This site asks a binder to cover a long, greasy stretch of helical surface, rich in leucine and methionine, while accommodating the lysines and arginine along it. The target is a bacterial HTH MerR-type domain-containing protein, and the binder is an 82-residue minibinder that meets it through its first and third helices. All structures and binding effects described here are computed, and none has been measured.

Target sequence: MQRSQAAQENIEGVYIISVAARILEMHPQTLRKYERVGLVRPSRTVGMLRLYSEEDVARLRLIKHLVGDLGLNLAGVQLALGLFNRLVQMKARVRTLKGDELKHSLSGSIDDMLELLHARLR

Starting binder, the initial running best: DLEEEAEEVVLEAAEKLFEDNPEKRKKAEKKIKAAFKDFKAGTKRFRKKKKKAGNPFGDIIKGYFFLLIKLLIELLKLAKEQ

## Design 1: L17→V

Binder L17, on helix 1, rests against target L102 and K103. With L17→V, the design comes out far behind in the prediction. No reliable pose emerges, perhaps because the shorter, β-branched valine cannot reach as leucine does and suits a helix less well.

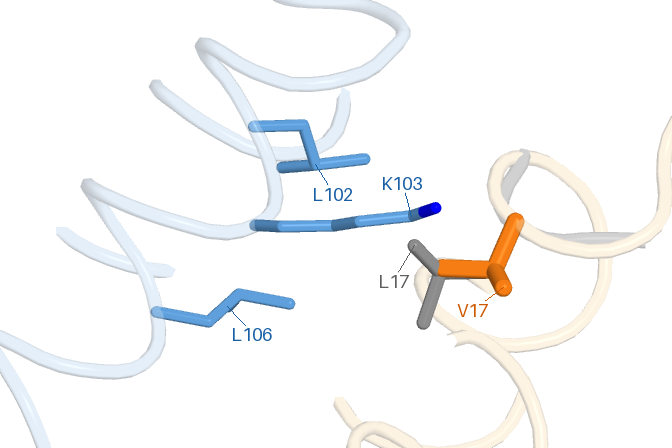
L17→V beside target L102, K103 and L106, with the old side chain gray, the new one orange and target residues blue. Dashes in these pictures mark polar contacts in a single prediction; the text follows the consensus of the predictions, so the two can differ.

## Design 2: I69→A and A79→L

On binder helix 3, I69 packs against target M113 and L114, while A79 grazes target K103. The prediction puts I69→A with A79→L far behind. The new leucine reaches target L106, but the alanine only brushes L114 and L117, the pose shifts, and binder E8 and E12 lose their salt bridges. A hollow at 69 is a plausible cause, though either substitution could contribute.

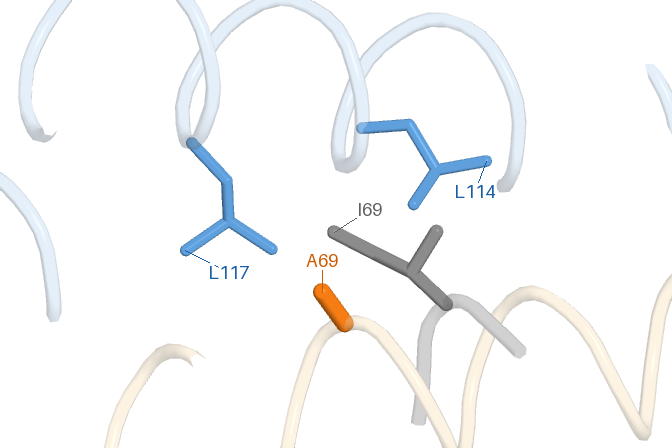
I69→A near target L114 and L117, with the old binder superimposed on the new pose.

## Design 3: L2→I and V9→T

L2→I and V9→T alter helix 1, where L2 contacts target F84 and V9 contacts target L87 and K91. The pair comes out about level with the running best. Isoleucine makes only glancing contact, while threonine lies against target L87 and M90, probably standing in for valine through its similar shape.

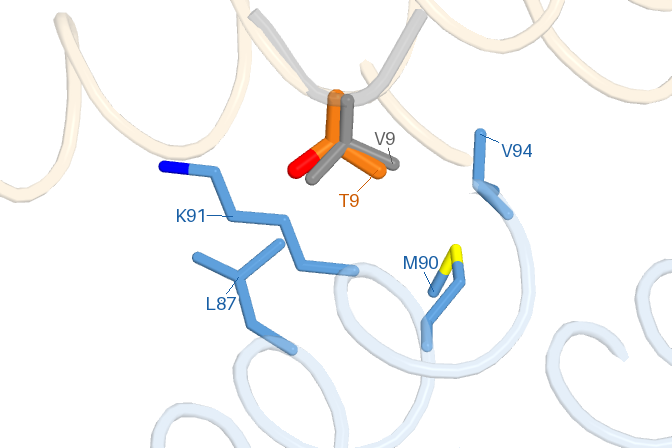
V9→T with target L87, M90, K91 and V94.

## Design 4: L17→F and I69→L

L17→F replaces the leucine on target L102 and K103, and I69→L the isoleucine on target M113 and L114. Together they fall far behind in the prediction, with no dependable pose. A ring may crowd position 17, or leucine's branching may fit poorly at 69; this design cannot separate the two.

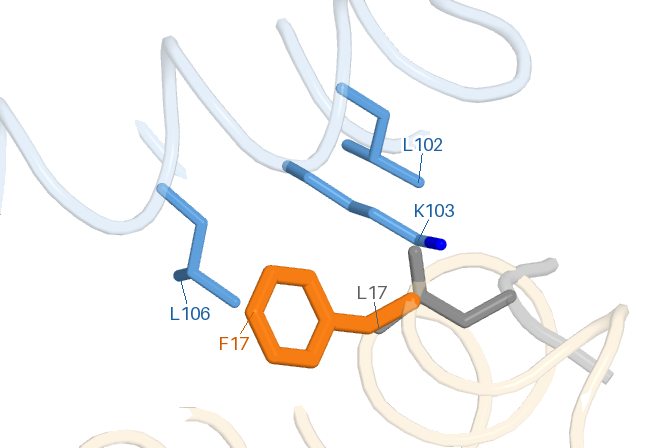
L17→F alongside target L102, K103 and L106.

## Design 5: L76→E

Binder L76, on helix 3, lies across target K103, L106 and S107. L76→E leaves the design far behind in the prediction, and the complex cannot be placed with confidence. Burying a carboxylate against target L106 would likely cost more than the nearby lysine could repay.

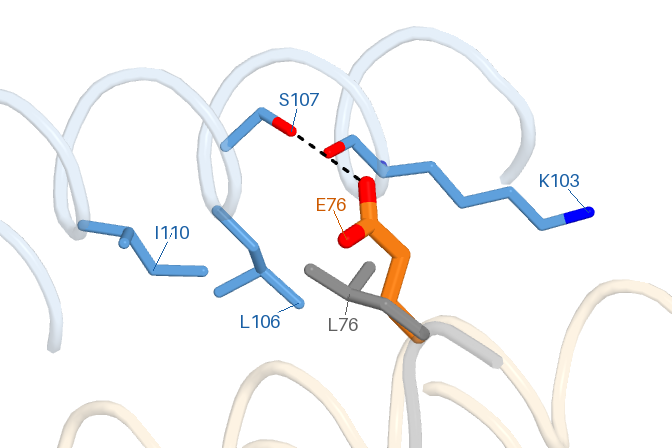
L76→E among target K103, L106, S107 and I110.

## Design 6: E5→S

E5→S removes a helix 1 glutamate that forms a salt bridge with target K91. The predicted standing is essentially unchanged. Serine touches target L87 instead, and the bridge seems dispensable, perhaps because water competes for both charges.

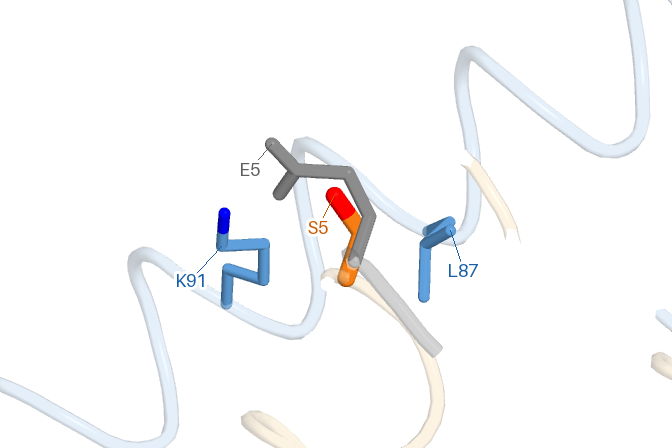
E5→S next to target L87 and K91.

## Design 7: L72→F

Binder L72, on helix 3, packs against target I110. With L72→F the design comes out far behind, and the prediction offers no trustworthy pose. The space here probably cannot take a rigid aromatic ring.

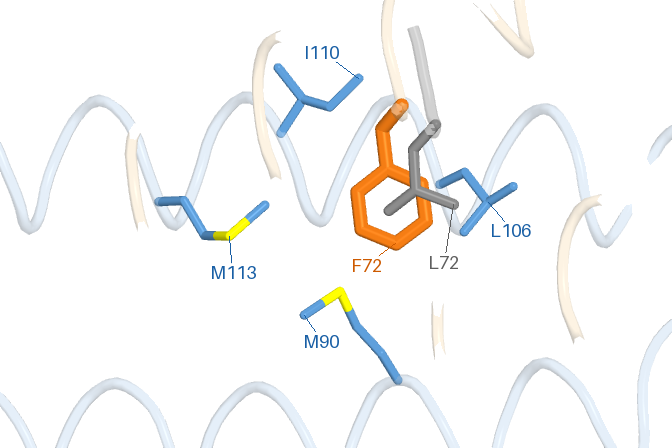
L72→F amid target M90, L106, I110 and M113.

## Design 8: E5→F and I69→Y

E5→F replaces the salt bridge to target K91, and I69→Y changes the side chain on target M113 and L114. This combination comes out behind in the prediction. Phenylalanine spreads over target F84, L87, V88 and K91, and tyrosine meets I110 and L114, but binder F65 loses target F84 and binder L17 loses target K103. The added bulk may disturb existing packing, though neither ring can be singled out.

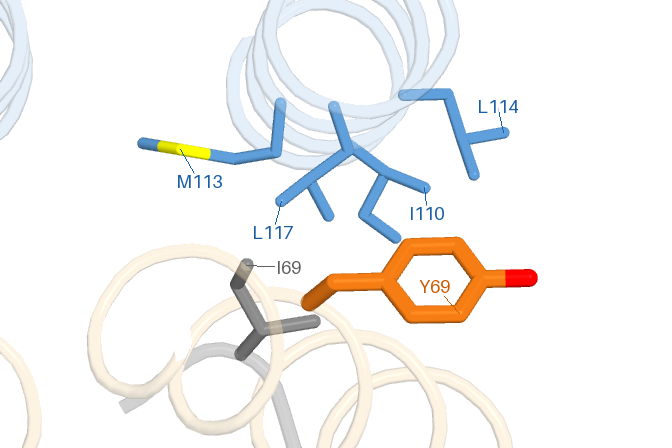
I69→Y with target I110, M113, L114 and L117.

## Design 9: E8→D and L72→T

Binder E8 bridges to target K91 and R95, and binder L72 contacts target I110. After E8→D and L72→T, the prediction is about even. Aspartate holds no lasting contact, while threonine nestles against target M90, L106 and I110. Position 72 apparently tolerates a smaller side chain better than a larger one.

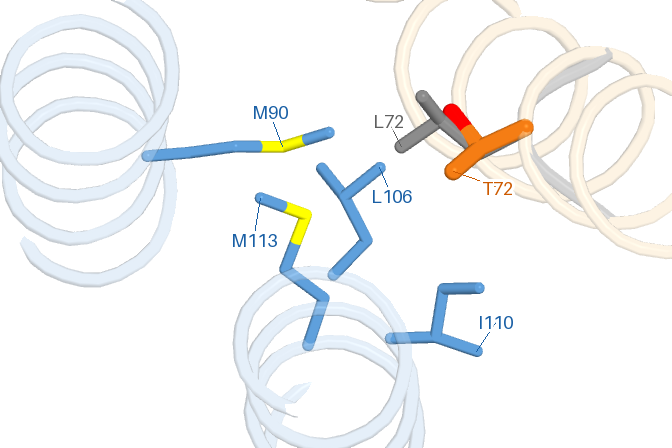
L72→T surrounded by target M90, L106, I110 and M113.

## Design 10: A6→V and I73→K

Binder A6 just brushes target L87, and binder I73 packs on target I110. A6→V with I73→K comes out ahead in the prediction and becomes the running best, so both substitutions carry forward. Valine still only brushes L87, lysine keeps the I110 contact, and binder L68 gains target M90. Lysine may pack with its carbon chain while offering its charge to water, but the contacts explain little and neither substitution can claim the gain alone.

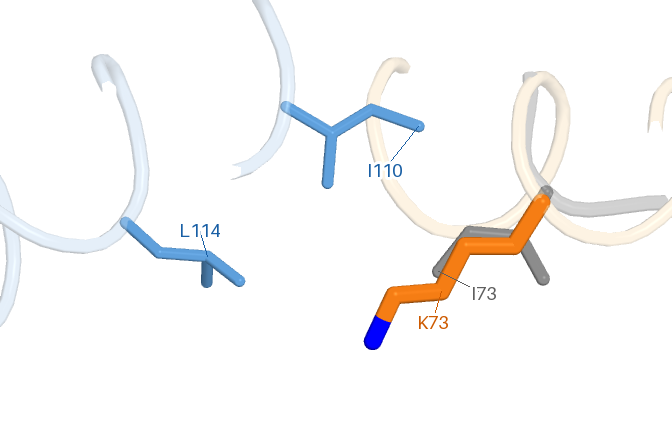
I73→K beside target I110 and L114.

## Design 11: I69→M

I69→M gives the position on target M113 and L114 a longer, unbranched side chain. The design lands behind the new running best in the prediction. Methionine keeps both partners and adds target I110 and L117, so wider contact is not enough. Isoleucine's compact, less flexible shape may simply fit better.

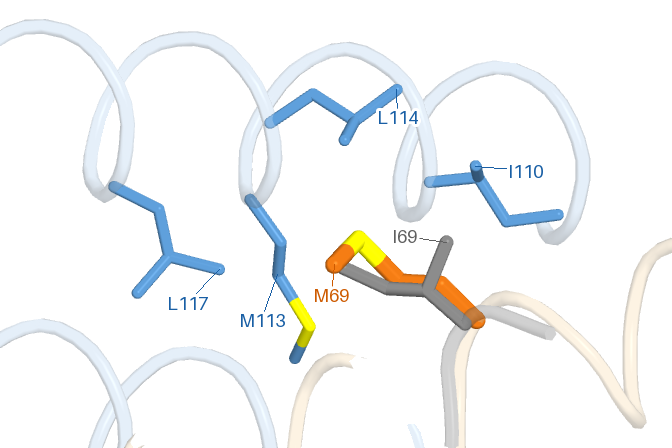
I69→M against target I110, M113, L114 and L117.

## Design 12: E8→K and F65→M

E8→K reverses the charge facing target K91 and R95, while F65→M removes a helix 3 ring seated on target L83, F84, L87 and M113. The prediction places this pair behind. Lysine sits close to the like-charged K91, and methionine leaves F84 and L87 for target L79, L116 and L117, keeping L83 and M113. Repulsion, the lost ring or both could be responsible.

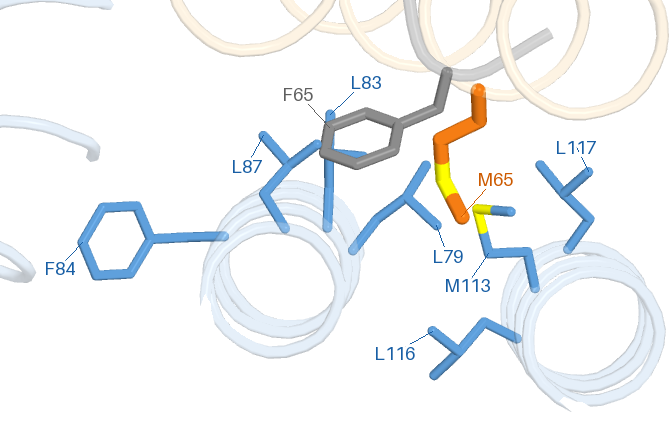
F65→M among target L79, L83, F84, L87, M113, L116 and L117.

## Design 13: N55→Q

N55→Q lengthens a binder loop residue that hydrogen-bonds to the backbone of target G71. The design is neither ahead nor behind in the prediction. Glutamine finds no steady partner, suggesting that this bond contributes little.

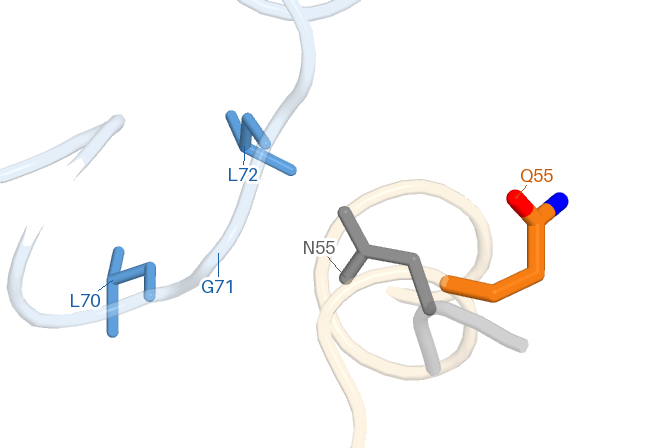
N55→Q near target L70, G71 and L72.

## Design 14: E8→A

E8→A trims away the glutamate that pairs with target K91 and R95. The result is a virtual tie in the prediction. Alanine makes no persistent contact, so these bridges appear optional, much like the one from binder E5.

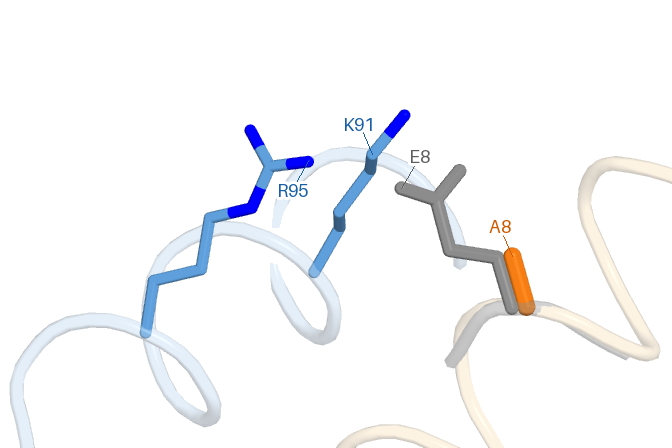
E8→A opposite target K91 and R95.

## Design 15: F57→E

Binder F57, on helix 3, rests on target L70. F57→E comes out ahead in the prediction and joins V6 and K73 in the running best. Glutamate still touches L70, binder A13 regains target V94, and binder I61 gains target F84, while binder L76 loses target S107. No new salt bridge explains the result; possibly an acid suits the positive end of the helix dipole, or a partly exposed position, better than a ring does.

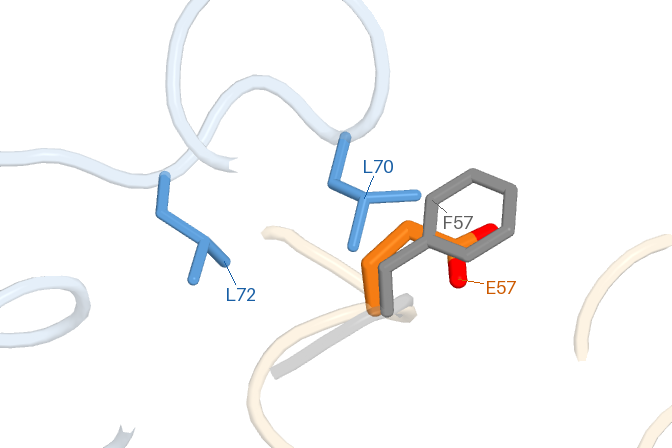
F57→E beside target L70 and L72.

## Design 16: F66→L and L76→Y

On helix 3, F66 packs against target L117, and L76 against target K103 and L106. F66→L with L76→Y drops far behind in the prediction. Leucine keeps L117, but tyrosine retains only K103, and binder I61 loses target F84. Losing the L106 contact is a likely cause, consistent with L76→E, although F66→L is not tested alone.

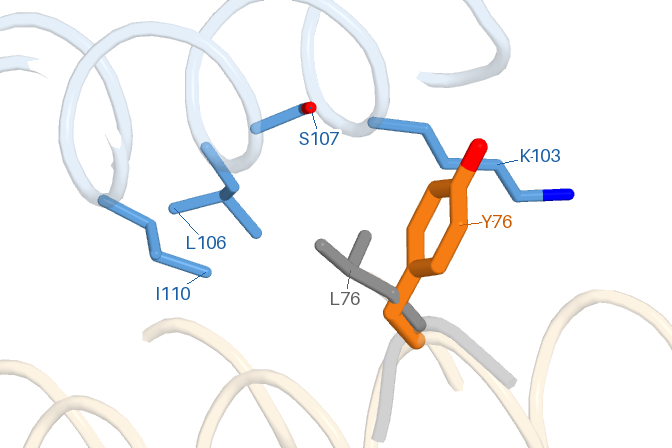
L76→Y with target K103, L106, S107 and I110.

## Design 17: E8→Q

E8→Q neutralizes the side chain bridging to target K91 and R95. Predicted binding stays about level. Glutamine hydrogen-bonds to K91, and the outcome again suggests that position 8 needs no negative charge.

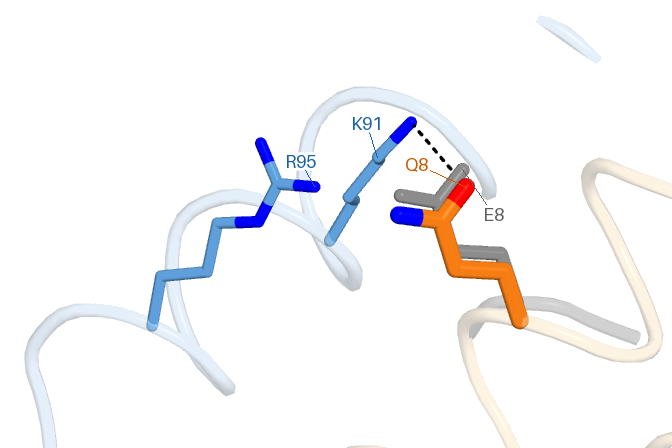
E8→Q facing target K91 and R95.

## Design 18: E23→K

E23→K reverses a charge on binder helix 2, at a residue with no stable target contact. The prediction scarcely moves. Lysine also stays clear of the target, which probably explains the indifference.

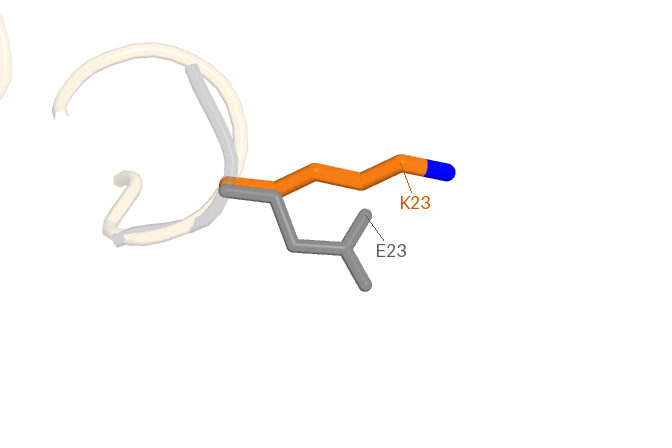
E23→K, with no target residue close enough to be drawn.

## What this target wants

The best design overall is design 15, carrying A6→V, F57→E and I73→K. It comes out far ahead of the start in the prediction, with a confidently modelled interface.

Final sequence: DLEEEVEEVVLEAAEKLFEDNPEKRKKAEKKIKAAFKDFKAGTKRFRKKKKKAGNPEGDIIKGYFFLLIKLLKELLKLAKEQ

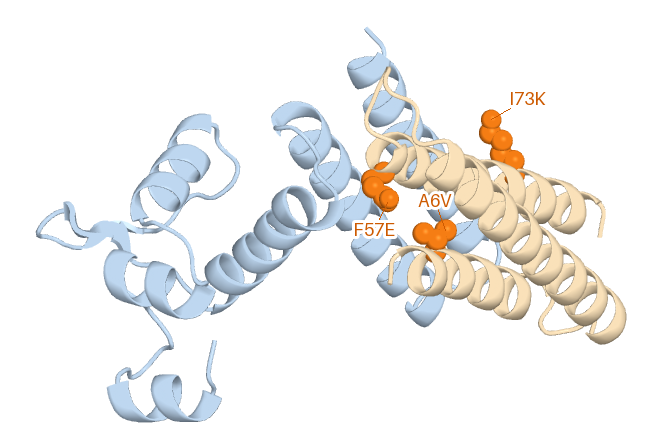
The final complex, with the target pale blue, the binder pale orange and side chains that differ from the start as orange spheres.

The predictions favor a closely fitted aliphatic core: binder L17 on target L102 and K103, I69 on target I110 and L114, and L76 on target K103 and L106. Every design that alters one of these positions falls behind, and each has a single substitution to support its importance. Binder 72, on target M90 and I110, favors a modest side chain such as leucine or threonine. Binder F65 and F66 cover the patch that includes target F84, M113 and L117 and seem worth keeping, though they are changed only in pairs of substitutions.

Around that core, the predictions favor glutamate at binder 57 and the combination of valine at 6 with lysine at 73. The salt bridges from binder 5 and 8 and the hydrogen bond from 55 can each be given up at little predicted cost. They argue against shortening L17, putting an acid at 76, a ring at 72 or methionine at 69, and, less certainly, against a positive charge facing target K91.